User: What surface does this nanobody cover on its target, a DUF4258 domain-containing protein from the Parcubacteria group?

Target: MTIVFTKHARAKFAVLRRHGIRVTEEMVIRAVERPEAVDHARAPLRIAQTTLDAAHVLRVIYRTAGRRRIIITFYPGRITQYGNRTTA

Starting nanobody: DVQLVESGGGLVQPGGSLRLSCAASESTFSEYLYAWYRQGPGEQRELVAVIDPFGDTNYADSVKGRFTISRDNAKNMVYLLMSNLRPEDTAVYYCNRDSGGPWGQGTQVTVSS

Predicted starting complex, target first:
Amino acid sequence: MTIVFTKHARAKFAVLRRHGIRVTEEMVIRAVERPEAVDHARAPLRIAQTTLDAAHVLRVIYRTAGRRRIIITFYPGRITQYGNRTTA
Amino acid sequence: DVQLVESGGGLVQPGGSLRLSCAASESTFSEYLYAWYRQGPGEQRELVAVIDPFGDTNYADSVKGRFTISRDNAKNMVYLLMSNLRPEDTAVYYCNRDSGGPWGQGTQVTVSS
Repeated sequence: MTIVFTKHARAKFAVLRRHGIRVTEEMVIRAVERPEAVDHARAPLRIAQTTLDAAHVLRVIYRTAGRRRIIITFYPGRITQYGNRTTA
Repeated sequence: DVQLVESGGGLVQPGGSLRLSCAASESTFSEYLYAWYRQGPGEQRELVAVIDPFGDTNYADSVKGRFTISRDNAKNMVYLLMSNLRPEDTAVYYCNRDSGGPWGQGTQVTVSS
């Protein structure tokens, strides 16, 4: 499976940085490849989740196209909102 | 459980416009990603447009340049403005947030040729 960032998705790193939120490409790739949770209930959207810090998870929104996982967007979510989900 | 209610569908001629609305009954609306989906008869549900908590949007290639997703966090509303509609846009349209809650009934859009 190949992870692909669209032009819009790549621009998201700078958007988050302007809000004081540092998310790296490695963090996004790791979240998709080794998620703590994956939500499939919104197919065809896929939502991978991994811990960012004591209060936040990183949520990565993607879709699949053949052998590709196409990153749509990503953002931090509060654990109080999204929780720590069990296995995907 | 959160409930999402879609509205604004109808019968429209090719080239016409419609605005779909999605009403959410929740106080944490601004913290969620919302998406519009559509499903034609005998087809799988497909993604149409996405808007995340930061206001960033993404569209299916088939609707780029014709559809606009937006949100009003003060009113807990998500919108899909559809322009230059085509017969292939005929479907039931669904709105949902990125997690939790069931799918709604959707709103039918019919573009008659």

Model: It covers strands bearing the target's I61, I72 and Y75, flanking helices bearing K12 and Y82, and a loop bearing R42. Numbering is sequential along each chain, not by an antibody scheme. All structures and binding effects here are computed, not measured.

User: Is the D52I+G100S version a better binder than the starting design?

Model: No, it's predicted to be far poorer. The binder's D52 in CDR2 forms a salt bridge with target K12 and a hydrogen bond with T73, while G100 in CDR3 bonds through its backbone to target R42. The mutant has no reliable placement, so its contacts can't explain the loss.

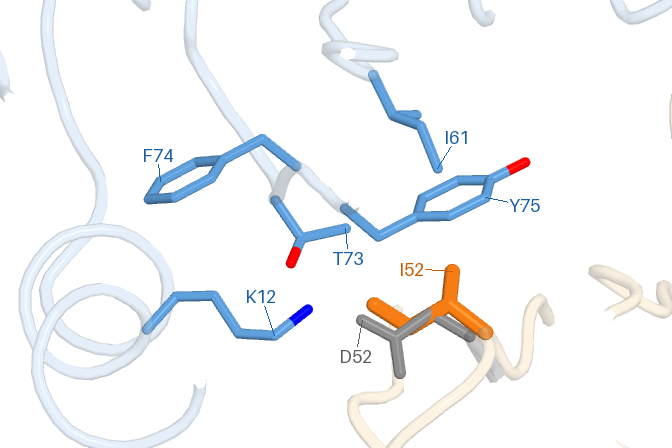
D52I, with the old side chain gray, the new one orange, and target residues including K12, T73 and Y75 blue. Here and below, any dashes link polar atoms that lie close in one sampled model; the discussion ignores those that don't recur across predictions.

User: With E31R+Y32S, would you call the binder stronger or weaker?

Model: Much stronger, by prediction, making it the best design so far. In CDR1, E31's salt bridge with target R78 gives way to an arginine lying against that like charge. S32 keeps the hydrogen bond to target Q81 but loses tyrosine's packing against Q81 and Y82. These contacts don't explain the gain.

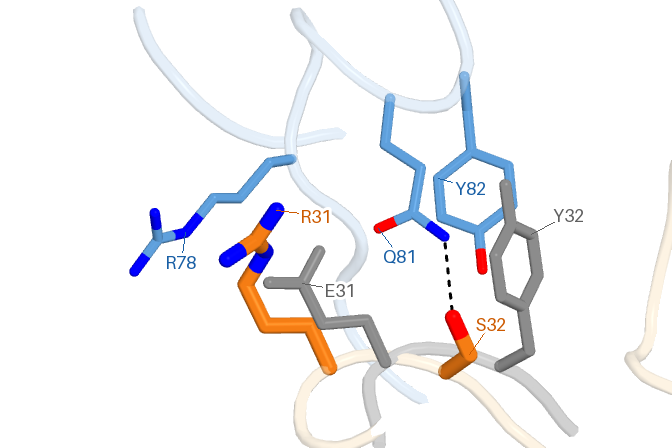
E31R+Y32S beside target R78, Q81 and Y82.

User: In which direction does F54G+T57V push binding?

Model: Downward, in the prediction. The binder's F54 nestles among target L16, H19, I21 and P76, where glycine holds no steady contact. V57 only grazes target H8, to which T57's backbone bonds. Either loss could matter.

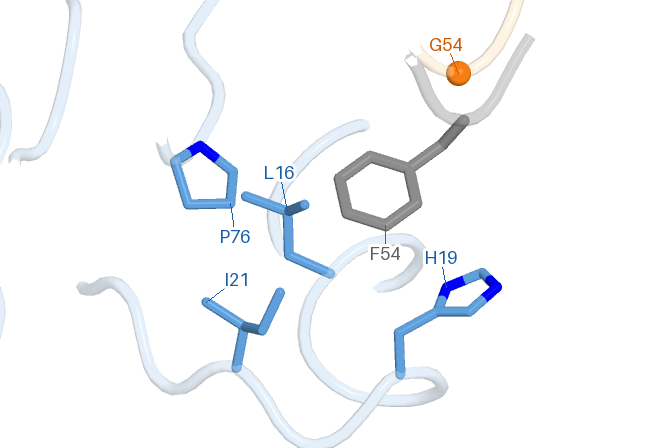
F54G with target L16, H19, I21 and P76.

User: Does F54L+D56G bind better than the best design so far?

Model: No, it's expected to be poorer. Of F54's target partners, leucine reaches only H19. Glycine gives up D56's salt bridge to target K12 and hydrogen bond to H8. Both mutations thin CDR2's contact with this helix, a plausible cause.

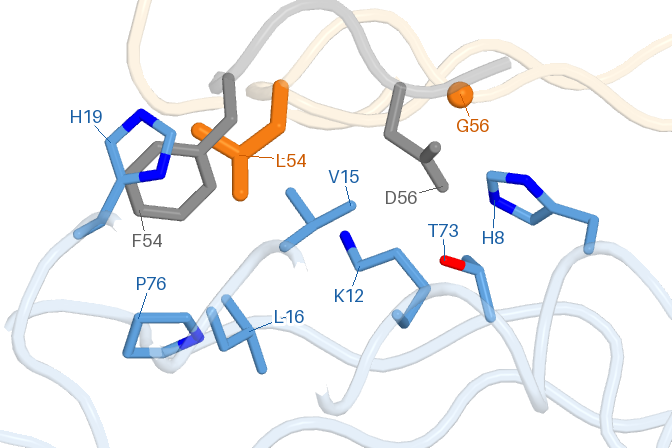
F54L+D56G near target H8, K12, L16 and H19.

User: Would R31Y+G100A make it stronger or weaker?

Model: Far weaker, as modelled. Beforehand, binder R31 rests against target R78 and G100's backbone bonds to target R42; afterward, no dependable arrangement emerges. CDR3 may need glycine's backbone freedom, but neither mutation is isolated.

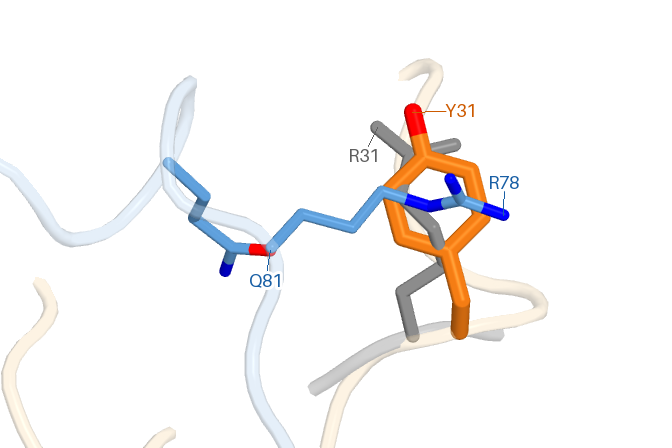
R31Y beside target R78 and Q81.

User: Which way does S32I+D56T move binding?

Model: Predicted binding goes down. I32 loses serine's hydrogen bond to target Q81 and merely brushes Q81 and Y82. T56 still touches target K12, but without the salt bridge, and the binder's hydrogen bonds to target H8 disappear. Added packing along the target's strands apparently doesn't compensate.

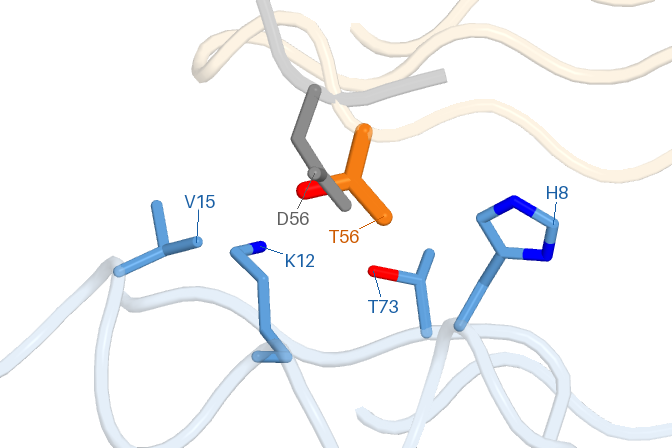
D56T with target H8, K12, V15 and T73.

User: Is the F54W+R97K version a better binder?

Model: No, it's computed to be much poorer. Tryptophan meets the same target residues as phenylalanine, and K97 retains the backbone hydrogen bond to target R42. The larger ring might fit badly, but the contacts leave the drop unexplained.

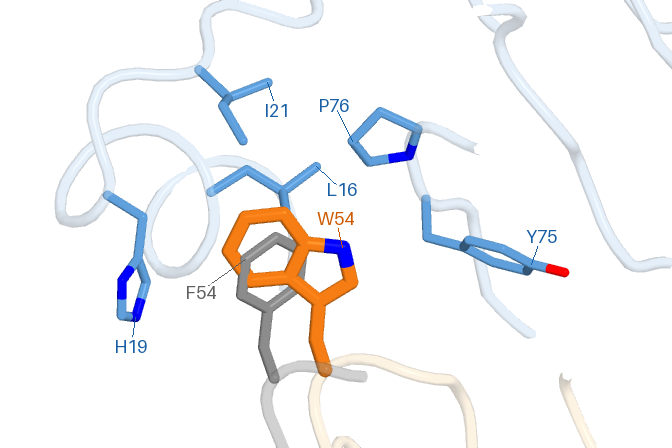
F54W among target L16, H19, I21 and P76.

User: If T28N+N58F were made, would the result be stronger or weaker?

Model: Stronger in the prediction, so both mutations carry forward. Binder position 28 touches target Q81 either way. F58 gives up a hydrogen bond to target I72's backbone but still lies against H8 and I72. A ring may suit that nonpolar isoleucine, though the credit can't be divided.

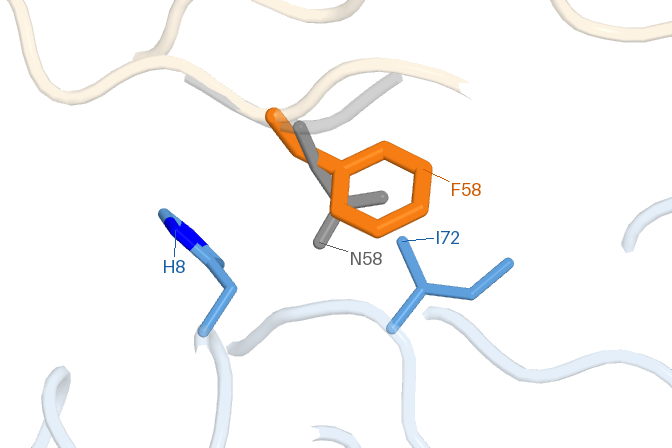
N58F beside target H8 and I72.

User: In which direction does D56F push binding?

Model: Upward, as computed, and this becomes the best design so far. Aspartate's salt bridge to target K12 and hydrogen bond to H8 go, while phenylalanine spreads across H8, A11, K12, V15 and T73. Broad packing seems worth more here than the charge pair, perhaps because binder D52 still pairs with that lysine.

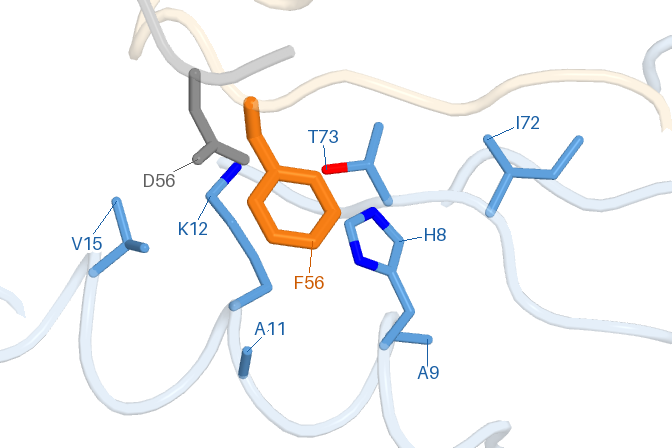
D56F with target H8, A11, K12, V15 and T73.

User: Does D52N+G100D improve on the best design so far?

Model: No, predicted binding is far poorer, and the nanobody sits differently. N52 bonds to the backbone of target P76, replacing D52's links to target K12, T73 and Y75. D100 only skims target R18, whereas G100 bonds to target R42. Losing either anchor could cause the shift.

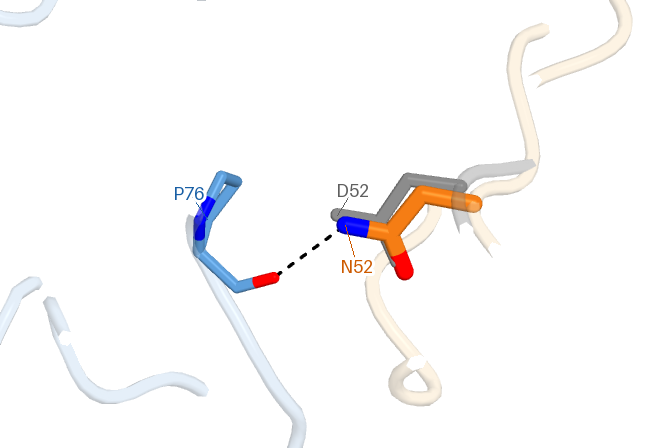
D52N near target P76, with the old binder overlaid on the new pose.

User: Would you call the D98E design stronger or weaker?

Model: Weaker, by prediction. The binder's D98 forms a salt bridge with target R59 and hydrogen bonds with Y75 and Y82. Glutamate keeps the Y82 bond and touches target I47, but loses the other links. The charge is unchanged, so the extra length probably spoils the geometry.

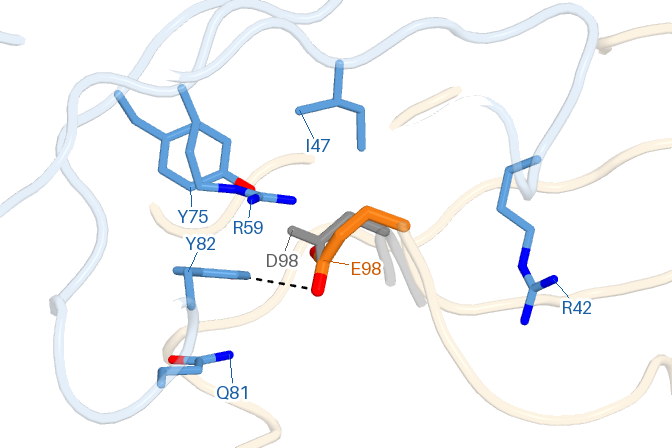
D98E among target I47, R59, Y75 and Y82.

User: Where does N28H+L33E take binding?

Model: Sharply downward, as modelled. Binder N28 touches target Q81 and L33 lies against target I61 and Y75, but the mutant can't be placed with confidence. Burying a charge on that hydrophobic patch is a likely cost, though N28H may contribute.

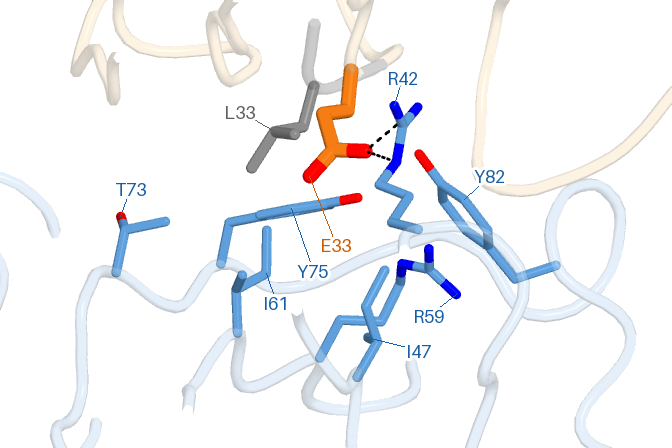
L33E near target R59, I61 and Y75.

User: Is N96Q+G101D a better binder?

Model: No, it's expected to be poorer. Q96 still touches target R42 but lacks N96's hydrogen bond, while D101 keeps glycine's backbone bond to that arginine without adding a salt bridge. New hydrogen bonds appear elsewhere, so the contacts explain this only partly.

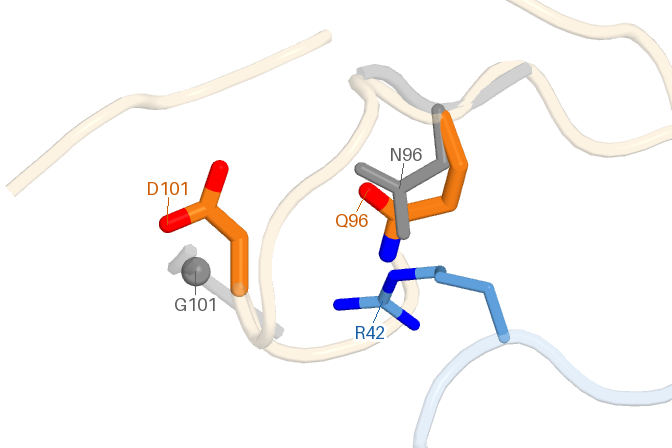
N96Q+G101D beside target R42.

User: Would L33M leave the binder stronger or weaker?

Model: Neither; predicted binding is comparable, and leucine stays. Both side chains cover target I61 and Y75, suggesting that a similarly sized hydrophobic residue serves equally well.

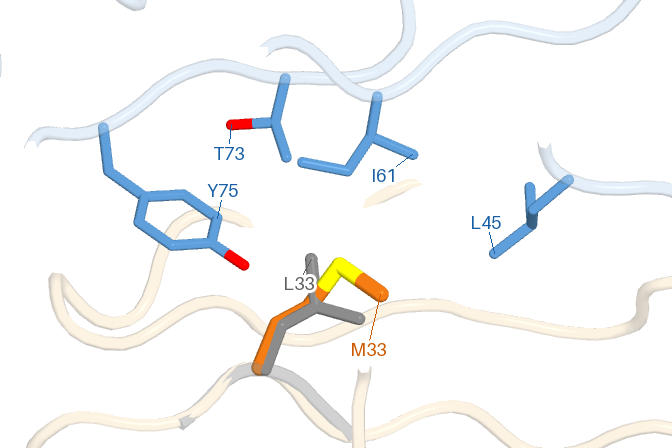
L33M with target L45, I61, T73 and Y75.

User: Which way does F54I push binding?

Model: Far downward, in the prediction. Binder F54 contacts target K12, L16, H19, I21, Y75 and P76, whereas isoleucine reaches only K12, V15 and H19. Binder D52 and F56 lose packing too. A short, branched side chain apparently can't fill the ring's space.

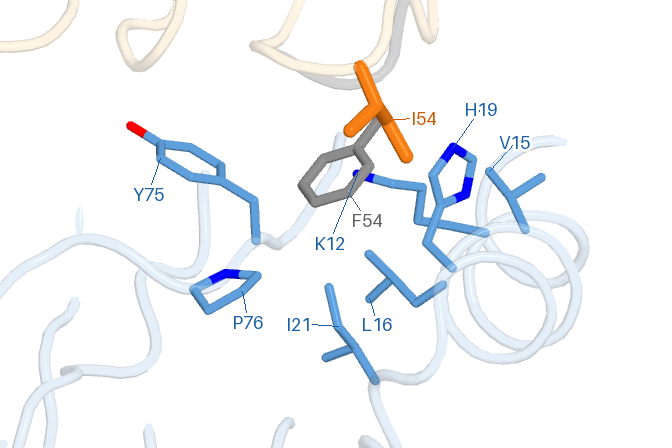
F54I among target K12, V15, L16, H19 and P76.

User: Is P53A+F54V better than the best design so far?

Model: No, it's predicted to bind far more poorly. Alanine loses proline's contact with target Y75, and valine retains only target H19. This fits a need for phenylalanine's reach, although P53A may share the blame.

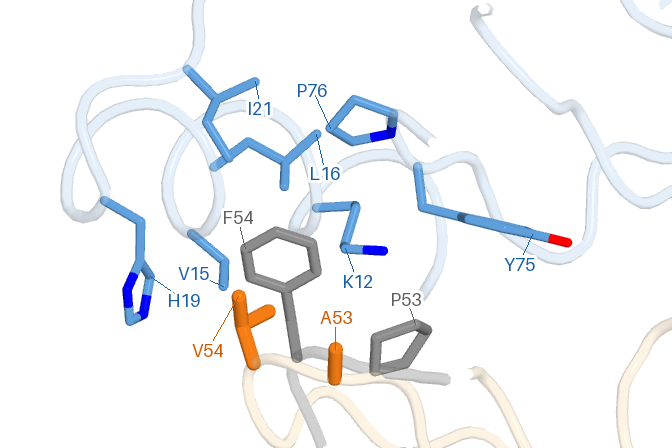
P53A+F54V near target H19, I21, Y75 and P76.

User: If S32G were made, would binding be stronger or weaker?

Model: Weaker, as computed. Glycine loses serine's hydrogen bond to target Q81 and scarcely reaches Y82, while binder N28 also loses contact with Q81. Serine probably helps hold CDR1 against this helix.

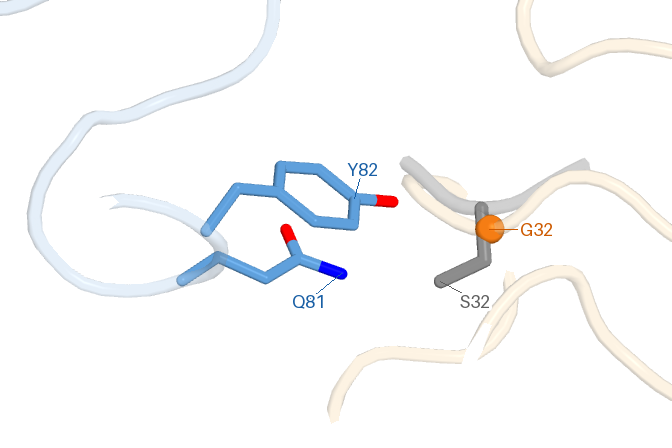
S32G beside target Q81 and Y82.

User: Which design is best overall?

Model: The one carrying T28N+E31R+Y32S+D56F+N58F. It is predicted to bind far better than the start, with a confidently modelled interface.

Its sequence: DVQLVESGGGLVQPGGSLRLSCAASESNFSRSLYAWYRQGPGEQRELVAVIDPFGFTFYADSVKGRFTISRDNAKNMVYLLMSNLRPEDTAVYYCNRDSGGPWGQGTQVTVSS

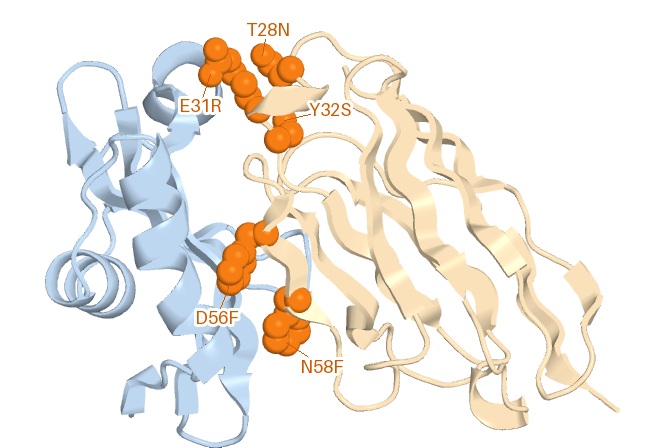
The whole final complex, with the target pale blue, the binder pale orange and side chains that differ from the start as orange spheres.

User: What does this target want from a binder?

Model: The predictions favor an aromatic CDR2. The clearest cases are F54 among target L16, H19, I21 and P76, and F56 along the helix bearing target K12. F58 against target I72 belongs to a favorable pair of mutations.

They also favor short polar side chains: D98 facing target R59, Y75 and Y82, S32 facing target Q81, and probably D52 facing target K12 and T73. Binder position 33 suits leucine or methionine over target I61 and Y75, while CDR3 holds target R42 through N96 and backbone hydrogen bonds.

They argue against shrinking the binder's F54, lengthening D98 or removing S32's side chain. Tryptophan at 54, a charge at 33 and replacements of D52 or G100 also look unfavorable, though that evidence comes only from paired mutations.